Interviewer: The target is kinase-associated protein B from Bacillales: MAELQVGEVVTGIYKTGKYIGEITEIRPQHYLVRVLAVIKHPMQGDLHSPKDADVLIFHERRALSFREQANIPKQMVKPFENEVPEYMESLKEAVAKMKTELAETASEWAEMSIKAMESLEKDYKF

The starting nanobody, numbered sequentially along its chain, is: EVQLLESGGGEVQPGGSLRLSCAASGSGFRFSLMSWYRQAPGKQREWVSTILDEEWIFYAESVKGRFTISRDNAKNTLYLQMSSLRAEDTAVYYCARLRDDWDDDFDEYYYWGQGTLVTVKP

Co-folded model of the target and the binder:
């Protein structure tokens, strides 16, 4: 892939979340990306659960905060050429979209994920 | 528990085609980032392609235009359609699922399958 430059606005996948951000540093295998908006909220939970998932700790995963920097592999970054939405509005939209998709999945994991998202909403102060 | 099982490898002539499949277990496949990697004899494992959704599909330059990654979320299955195969495509192909618990201090970003061998013969 072609090398991107510092200052370029990009989309990137960090763990299971998808963000709009600005490249602040070029590293050998990664870009350091400063978060500007959330496109897709991270997945919840630990998918390594044994058969008795009810006794396992179900991990809550927060979205990266506004201007938080993340070290993202270069293959997980691409240019973004559209208007960057406001962070808090993008976060609200990403949370709502994920909750809708989880409700459509209709599984025990999806139900636990919705509870985690509801808990995170309190922390996000919607 | 996440488990990944590749299939569809085999021997083909140059210019031929194969379709690899990866059957995945574990919750949340629909939301997961999935990749194909390959390792030729005596070489490091190399990235081939990644898919998250219809808008997030990437290919290594060496396979762009010849390979197509896709997924079927209802069947929890990842695919790699390979065409115009060349000798340099000979490798063990691995299915990979991005971990949700990876640490920046570790190189363990993925759950890995066992691999399926693709051999392109003269």
């Amino acid at each position: 892939m072609a090398e991107l430059q510092v200052g370029e606005v990009v989309t990137g996948i960090y763990k299971t979340g998808k963000y709009i951000g600005e490249i602040t540093e070029i590293r050998p295998q990664h870009y350091l990306v400063r978060v500007l908006a959330v496109i897709k909220h991270p997945m919840q939970g630990d998918l390594h659960s044994p058969k008795d998932a009810d006794v396992l700790i179900f991990h809550e995963r927060r979205a990266l905060s506004f201007r938080e920097q993340a070290n993202i592999p270069k293959q997980m970054v691409k240019p973004f050429e559209n208007e960057v939405p406001e962070y808090m509005e993008s976060l609200k939209e990403a949370v709502a979209k994920m909750k809708t998709e989880l409700a459509e999945t209709a599984s025990e994991w999806a139900e636990m994920s919705i509870k985690a998202m509801e808990s995170l909403e309190k922390d996000y102060k919607f | 528990e996440v488990q990944l099982l590749e299939s569809g490898g085999g021997e083909v002539q140059p210019g031929g085609s194969l379709r690899l499949s990866c059957a995945a277990s574990g919750s949340g496949f629909r939301f997961s980032l999935m990749s194909w990697y390959r390792q030729a004899p005596g070489k490091q494992r190399e990235w081939v392609s990644t898919i998250l959704d219809e808008e997030w599909i990437f290919y290594a330059e060496s396979v762009k235009g010849r390979f197509t990654i896709s997924r079927d979320n209802a069947k929890n299955t990842l695919y790699l359609q390979m065409s115009s195969l060349r000798a340099e495509d000979t490798a063990v192909y691995y299915c990979a699922r991005l971990r949700d618990d990876w640490d920046d201090d570790f190189d363990e970003y993925y759950y890995w399958g066992q691999g399926t061998l693709v051999t392109v013969k003269p």

Every structure and effect on binding here comes from computation rather than experiment.

The first variant is D100S+W102G+F106G. The binder's Asp100 sits near the target's like-charged Asp46 and makes a backbone hydrogen bond to Arg61, Trp102 rests on the target's Tyr14 and Lys15, and Phe106 has no lasting contact. Is this a poorer binder than the start?

Designer: No, it is predicted to be better, and becomes the running best. Ser100 hydrogen-bonds to the target's Gln44 and Asp46 and touches Met43, while the binder's Arg97 gains a salt bridge to Asp46. The glycines make little or no contact. Relief of charge repulsion may help, but the three mutations cannot be judged separately.

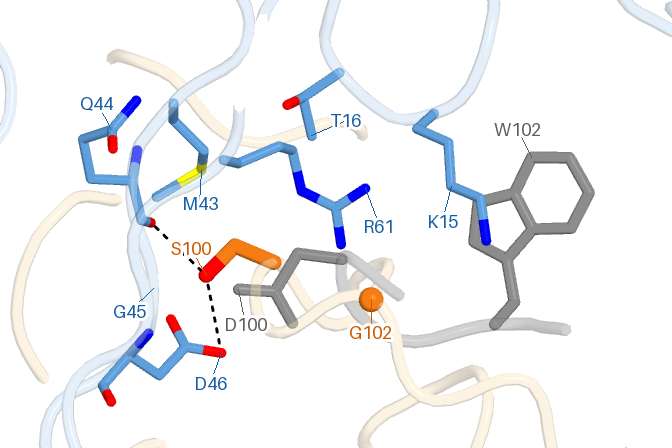
D100S and W102G near Lys15, Met43, Asp46 and Arg61, with old side chains gray, new ones orange and target residues blue. In every panel, a dashed line is a polar contact in that particular model; a bond that most other predictions lack is treated as absent in the text.

Interviewer: The binder's Gly102 only grazes the target's Arg61. In which direction does G102N push binding?

Designer: Nowhere; predicted binding stays about level, so glycine remains. Asn102 makes a backbone hydrogen bond to Arg61, and the binder's Asp103 forms a salt bridge with it, yet these additions bring no clear benefit.

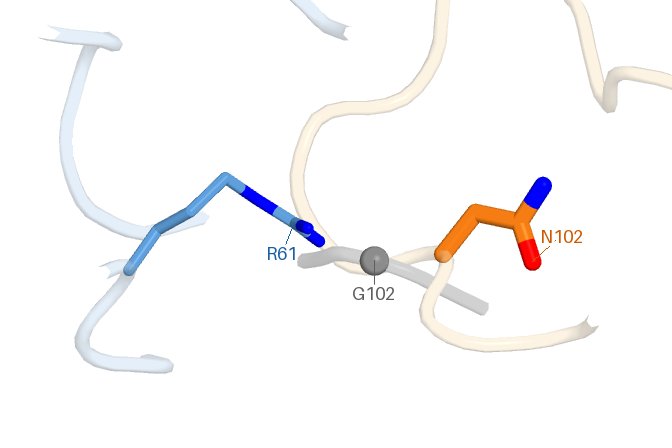
G102N beside the target's Arg61.

Interviewer: The binder's Arg30 meets the target's Glu101 and Glu104, Leu52 lies against its Ile13, and Asp53 pairs with its Lys18. Tighter or looser binding after R30K+L52I+D53E?

Designer: Far looser, by prediction. The binder cannot be placed reliably, so its new contacts are unknown. Each mutation preserves chemical character, which suggests that reach or shape matters at one or more of these positions.

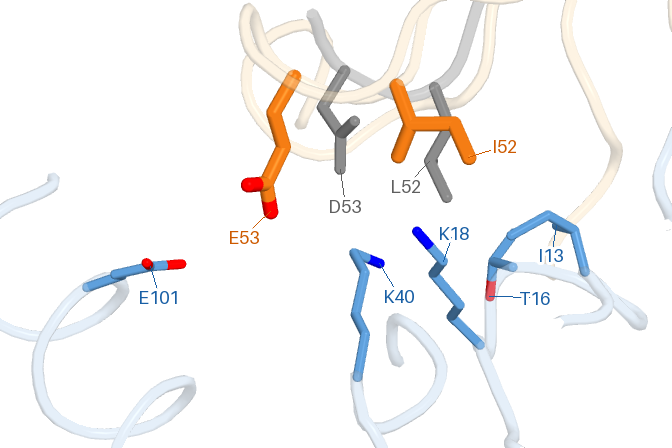
L52I and D53E with the target's Ile13, Thr16, Lys18 and Lys40.

Interviewer: In the binder's CDR3 loop, Arg99 brushes the target's Asp46 and Arg61, Gly102 brushes Arg61, and Tyr111 hydrogen-bonds to Asp46. Is R99K+G102L+Y111E a poorer binder than the running best?

Designer: Yes, it is predicted to be poorer, with no dependable structure for the complex. A glutamate near Asp46 could be repelled, but that is only an inference about one mutation among three.

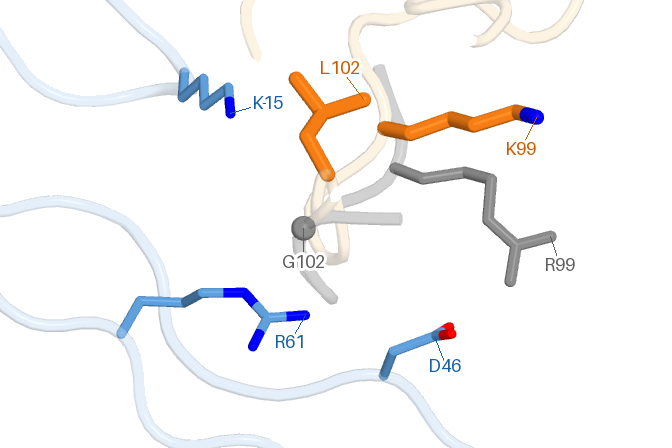
G102L and R99K with the target's Lys15, Asp46 and Arg61.

Interviewer: Phe31 in CDR1 nestles among the target's Met43, Met98, Glu101, Leu102 and Trp109. In which direction does F31L push binding?

Designer: Downward, in the model. Leu31 keeps the other neighbours but loses Met98. The binder's Arg30 also trades its salt bridge with the target's Glu104 for hydrogen bonds to Glu101 and Thr105. The smaller leucine probably fills this largely hydrophobic pocket less well.

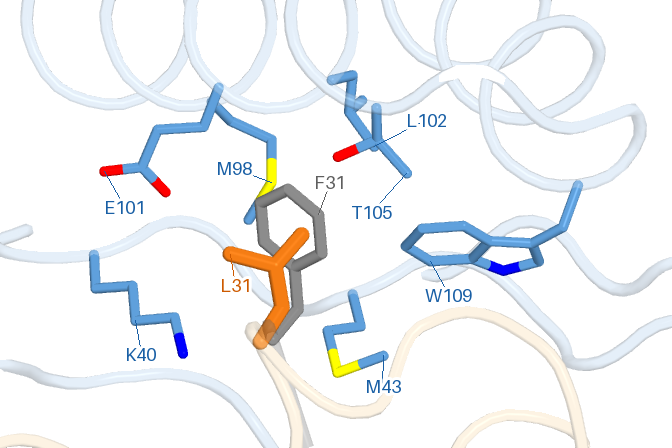
F31L among the target's Met43, Met98, Glu101, Leu102 and Trp109.

Interviewer: Phe58 in CDR2 lies against the target's Ile13, Gln75, Met76 and Lys78. Tighter or looser after F58A?

Designer: Much tighter, as computed, and this is the new running best. Ala58 hardly reaches the target, but its neighbours adjust. The binder's Trp56 now touches Met76 and hydrogen-bonds to the target's Thr11, and Ile57 takes over from Glu55 in making a backbone hydrogen bond to Lys78. Despite its contacts, the bulky ring may have kept the loop from settling.

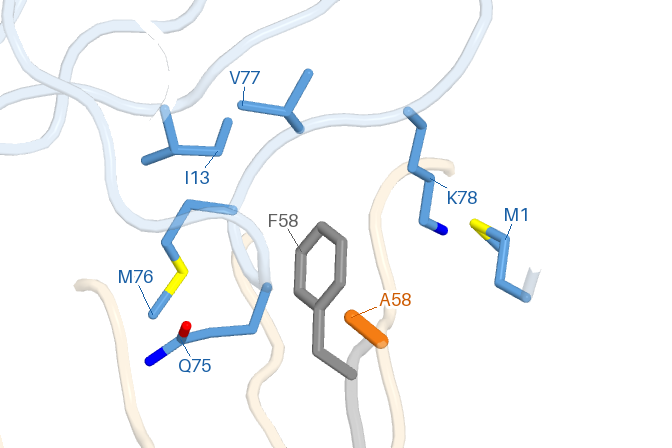
F58A with the target's Ile13, Gln75, Met76 and Lys78.

Interviewer: The binder's Trp56 now spans the target's Thr11, Ile13, Lys18, Met76 and Lys78, while Arg30 and Asp53 pair with the target's Glu104 and Lys18. Is R30K+D53T+W56P a poorer binder than the running best?

Designer: Yes, the prediction is poorer. Lys30 and Pro56 scarcely meet the target, and Thr53 rests on its Lys40. Losing both salt bridges could be responsible, as could proline's constraint on the backbone.

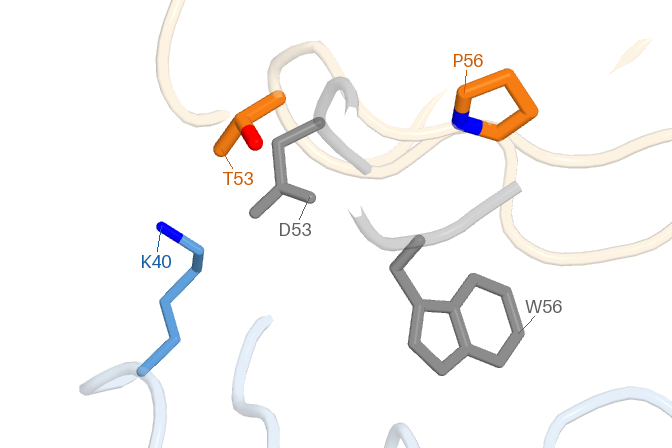
W56P and D53T near the target's Lys40, with the old binder laid onto the new pose.

Interviewer: Ser27 in CDR1 sits against the target's Trp109. Which way does S27F push binding?

Designer: Sharply downward, by prediction. Phe27 finds no stable partner, and the binder's Arg30, Phe31 and Asp53 lose contacts with the target's Glu101, Met98 and Lys18, respectively. The ring probably does not fit where serine does, and disturbs the surrounding interface.

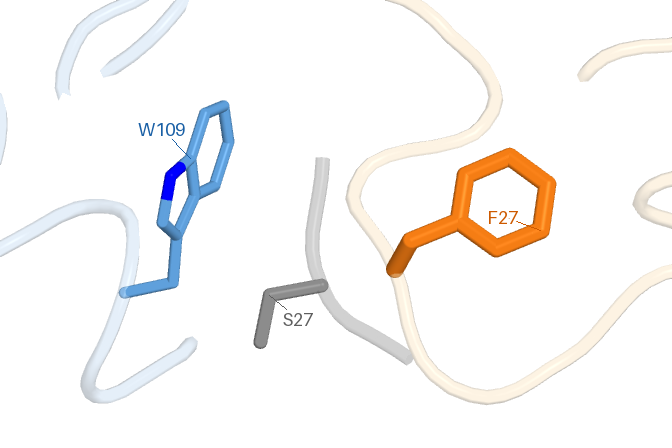
S27F with the target's Trp109.

Interviewer: The binder's Leu33 touches the target's Ile13, Thr50 touches its Met76, and Gly102 now makes a backbone hydrogen bond to its Arg61. Tighter or looser after L33M+T50I+G102Q?

Designer: Looser, in the model. Met33 reaches both Ile13 and Met76, and Ile50 stays on Met76, but Gln102 only skims Arg61. The binder's Asp53 loses the target's Lys18, and Ser100 loses its Met43. The extra hydrophobic contact apparently fails to offset these losses, though no single mutation can be blamed.

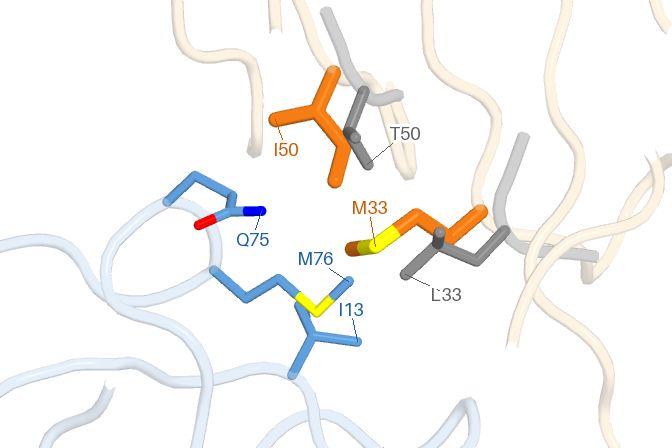
L33M and T50I with the target's Ile13, Gln75 and Met76.

Interviewer: W56D replaces the binder's tryptophan that hydrogen-bonds to the target's Thr11 and covers Ile13, Lys18, Met76 and Lys78. Is this variant a poorer binder than the running best?

Designer: No, it is predicted to be better, and is carried forward. Asp56 still touches Ile13 and forms a salt bridge with Lys18, while the binder's Asp53 switches from Lys18 to the target's Lys40. Giving each lysine its own acidic partner plausibly outweighs the lost aromatic surface.

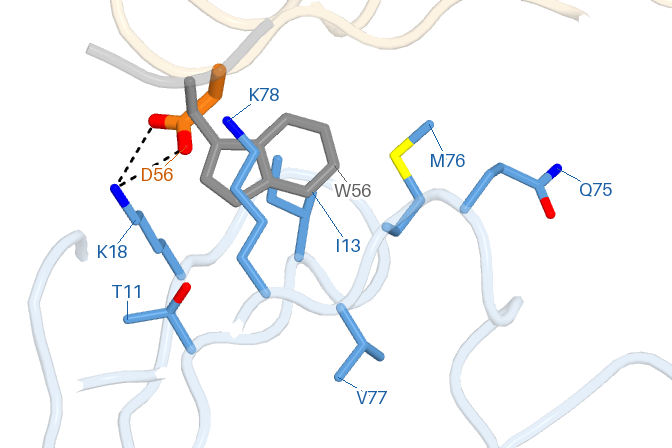
W56D with the target's Thr11, Ile13, Lys18, Met76 and Lys78.

Interviewer: With the binder's Asp56 on the target's Ile13 and Lys18, in which direction does D56M push binding?

Designer: Steeply downward, as computed. Met56 lies against the target's Ile13, Met76 and Lys78 but leaves Lys18. Together with the tryptophan result, this suggests that a polar bond to that lysine is worth more here than hydrophobic coverage.

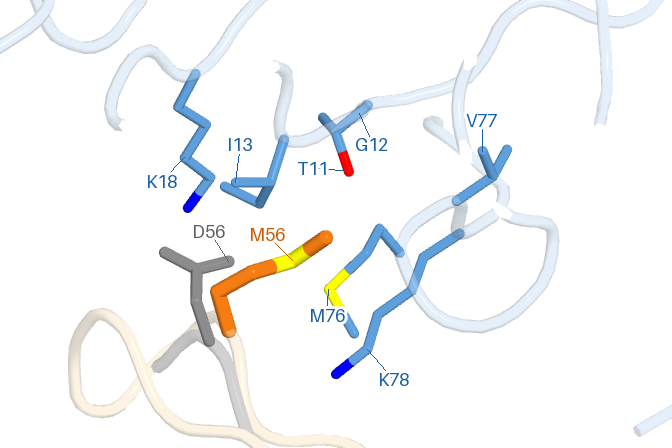
D56M with the target's Ile13, Lys18, Met76 and Lys78.

Interviewer: The binder's Phe31 fills the pocket by the target's Met98, Ser32 grazes the target's Thr16 and Met43, and Ser100 hydrogen-bonds to its Gln44, Asp46 and Arg61. Tighter or looser after F31Y+S32N+S100R?

Designer: Much looser, by prediction. Tyr31 hydrogen-bonds to the backbone of the target's Glu101 but loses Met98, and Asn32 makes little contact. Arg100 gains a salt bridge to Asp46 while giving up the bond to Gln44. The binder's Arg30 also lets go of the target's Glu101 and Glu104. All three side chains grow, so crowding is a possible cause.

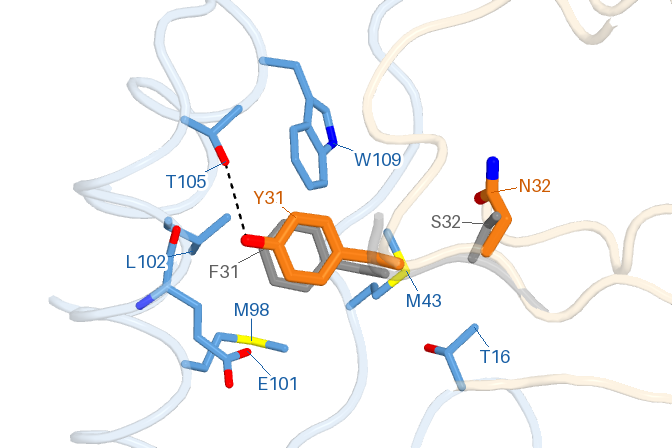
F31Y and S32N with the target's Thr16, Met43, Met98, Glu101 and Trp109.

Interviewer: The binder's Ile57 now has only a glancing contact with the target's Lys78. Is I57Q a poorer binder than the running best?

Designer: No, it is predicted to be roughly equivalent, and isoleucine stays. Gln57 touches Lys78 just as lightly, so this side chain probably contributes little.

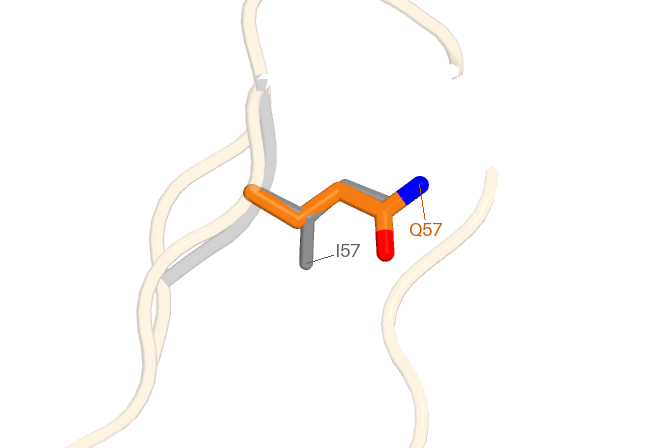
I57Q, with no target residue close enough to be drawn.

Interviewer: The binder's Asp56 pairs with the target's Lys18, Ser100 bonds to its Gln44, Asp46 and Arg61, and Asp107 makes a backbone hydrogen bond to its Lys15. In which direction does D56S+S100D+D107G push binding?

Designer: Upward, in the model, making this the running best. Ser56 holds Lys18 through a hydrogen bond, and the binder's Glu55 adds a backbone bond to it. Asp100 forms a salt bridge with Arg61, and Gly107 has no lasting contact. The binder's Asp101 no longer sits beside Asp46, which may ease repulsion. Position 100 has now changed both ways in improved variants, always alongside other mutations, so neither residue is shown to be superior.

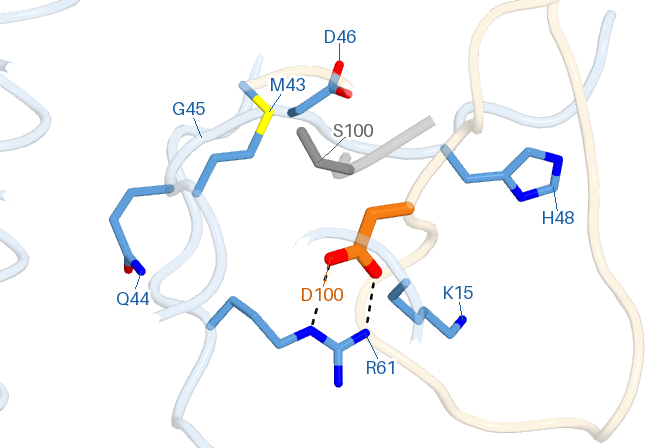
S100D with the target's Met43, Gln44, Asp46 and Arg61.

Interviewer: Leu52 in CDR2 now rests on the target's Thr16 and Lys40. Tighter or looser after L52E?

Designer: Far looser, as computed, and the complex is too uncertain to read contacts from. Even with a lysine nearby, a charge may be costly where leucine provides nonpolar packing.

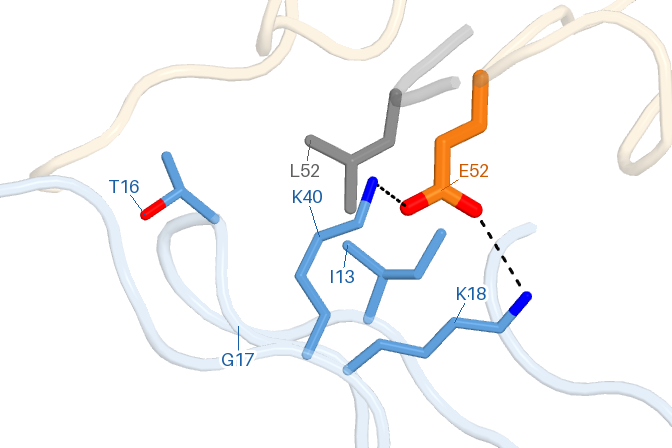
L52E with the target's Ile13, Thr16, Lys18 and Lys40.

Interviewer: The binder's Arg30 holds the target's Glu101 and Glu104, Ser56 bonds to its Lys18, and Leu98 leans on its Lys15. Is R30E+S56D+L98E a poorer binder than the running best?

Designer: Yes, it is predicted to be much poorer, and the binder shifts position. Asp56 pairs with the target's Lys18 and Lys40, but Glu98 hardly reaches Lys15, and Glu30 leaves the glutamates to graze the target's Lys51. Charge reversal at position 30 is a likely contributor, although this variant does not isolate it.

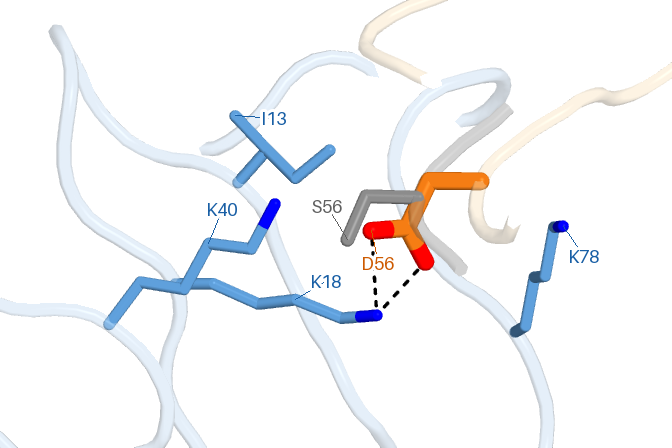
S56D with the target's Ile13, Lys18, Lys40 and Lys78.

Interviewer: The binder's Leu52 still lies on the target's Thr16 and Lys40. Which way does L52I alone push binding?

Designer: Downward, by prediction, so leucine stays. Ile52 keeps both contacts and adds the target's Ile13, while the binder's Asp104 loses a hydrogen bond to the target's Tyr14. The local contacts do not explain the decline; branching closer to the backbone may fit less comfortably.

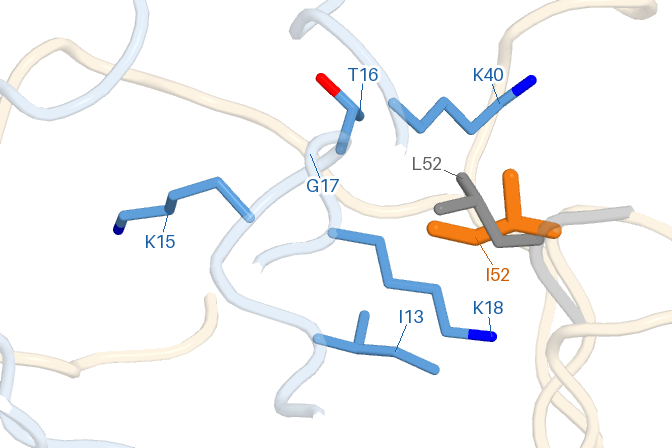
L52I with the target's Ile13, Thr16, Lys18 and Lys40.

Interviewer: Which design is best overall?

Designer: The one carrying W56S+F58A+W102G+F106G+D107G relative to the start, with position 100 back to aspartate. Its interface is modelled with confidence, and it is predicted to bind far better than the starting nanobody.

Its sequence is: EVQLLESGGGEVQPGGSLRLSCAASGSGFRFSLMSWYRQAPGKQREWVSTILDEESIAYAESVKGRFTISRDNAKNTLYLQMSSLRAEDTAVYYCARLRDDGDDDGGEYYYWGQGTLVTVKP

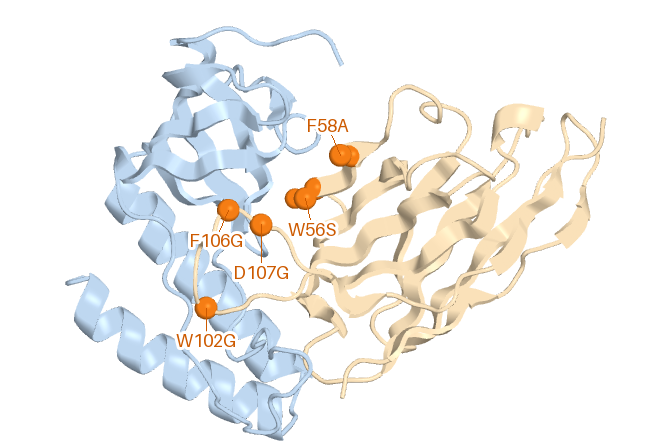
The whole final complex, with the target pale blue, the binder pale orange and side chains that differ from the start as orange spheres.

Interviewer: What does this target want from a binder?

Designer: In CDR1, the predictions favor a small residue at 27 beside the target's Trp109, phenylalanine at 31 reaching its Met98, and probably arginine at 30 facing its Glu101 and Glu104.

In CDR2, they favor leucine at 52, a short polar or acidic side chain at 56 for the target's Lys18, and alanine over phenylalanine at 58. The binder's Asp53 pairs with the target's Lys40, while Trp47 and Thr50 cover the target's Met76.

In CDR3, the favored design matches charges, with Arg97 facing the target's Asp46, Asp100 its Arg61, and Asp104 both its Lys15 and Arg61. The glycines at 102, 106 and 107 are supported only in combination with other mutations.

The predictions argue against bulk at binder positions 27 and 58, glutamate or isoleucine at 52, large hydrophobic residues at 56 and, less certainly, an acid at 30. Complementary shape and charge appear to matter more here than simply touching more of the target.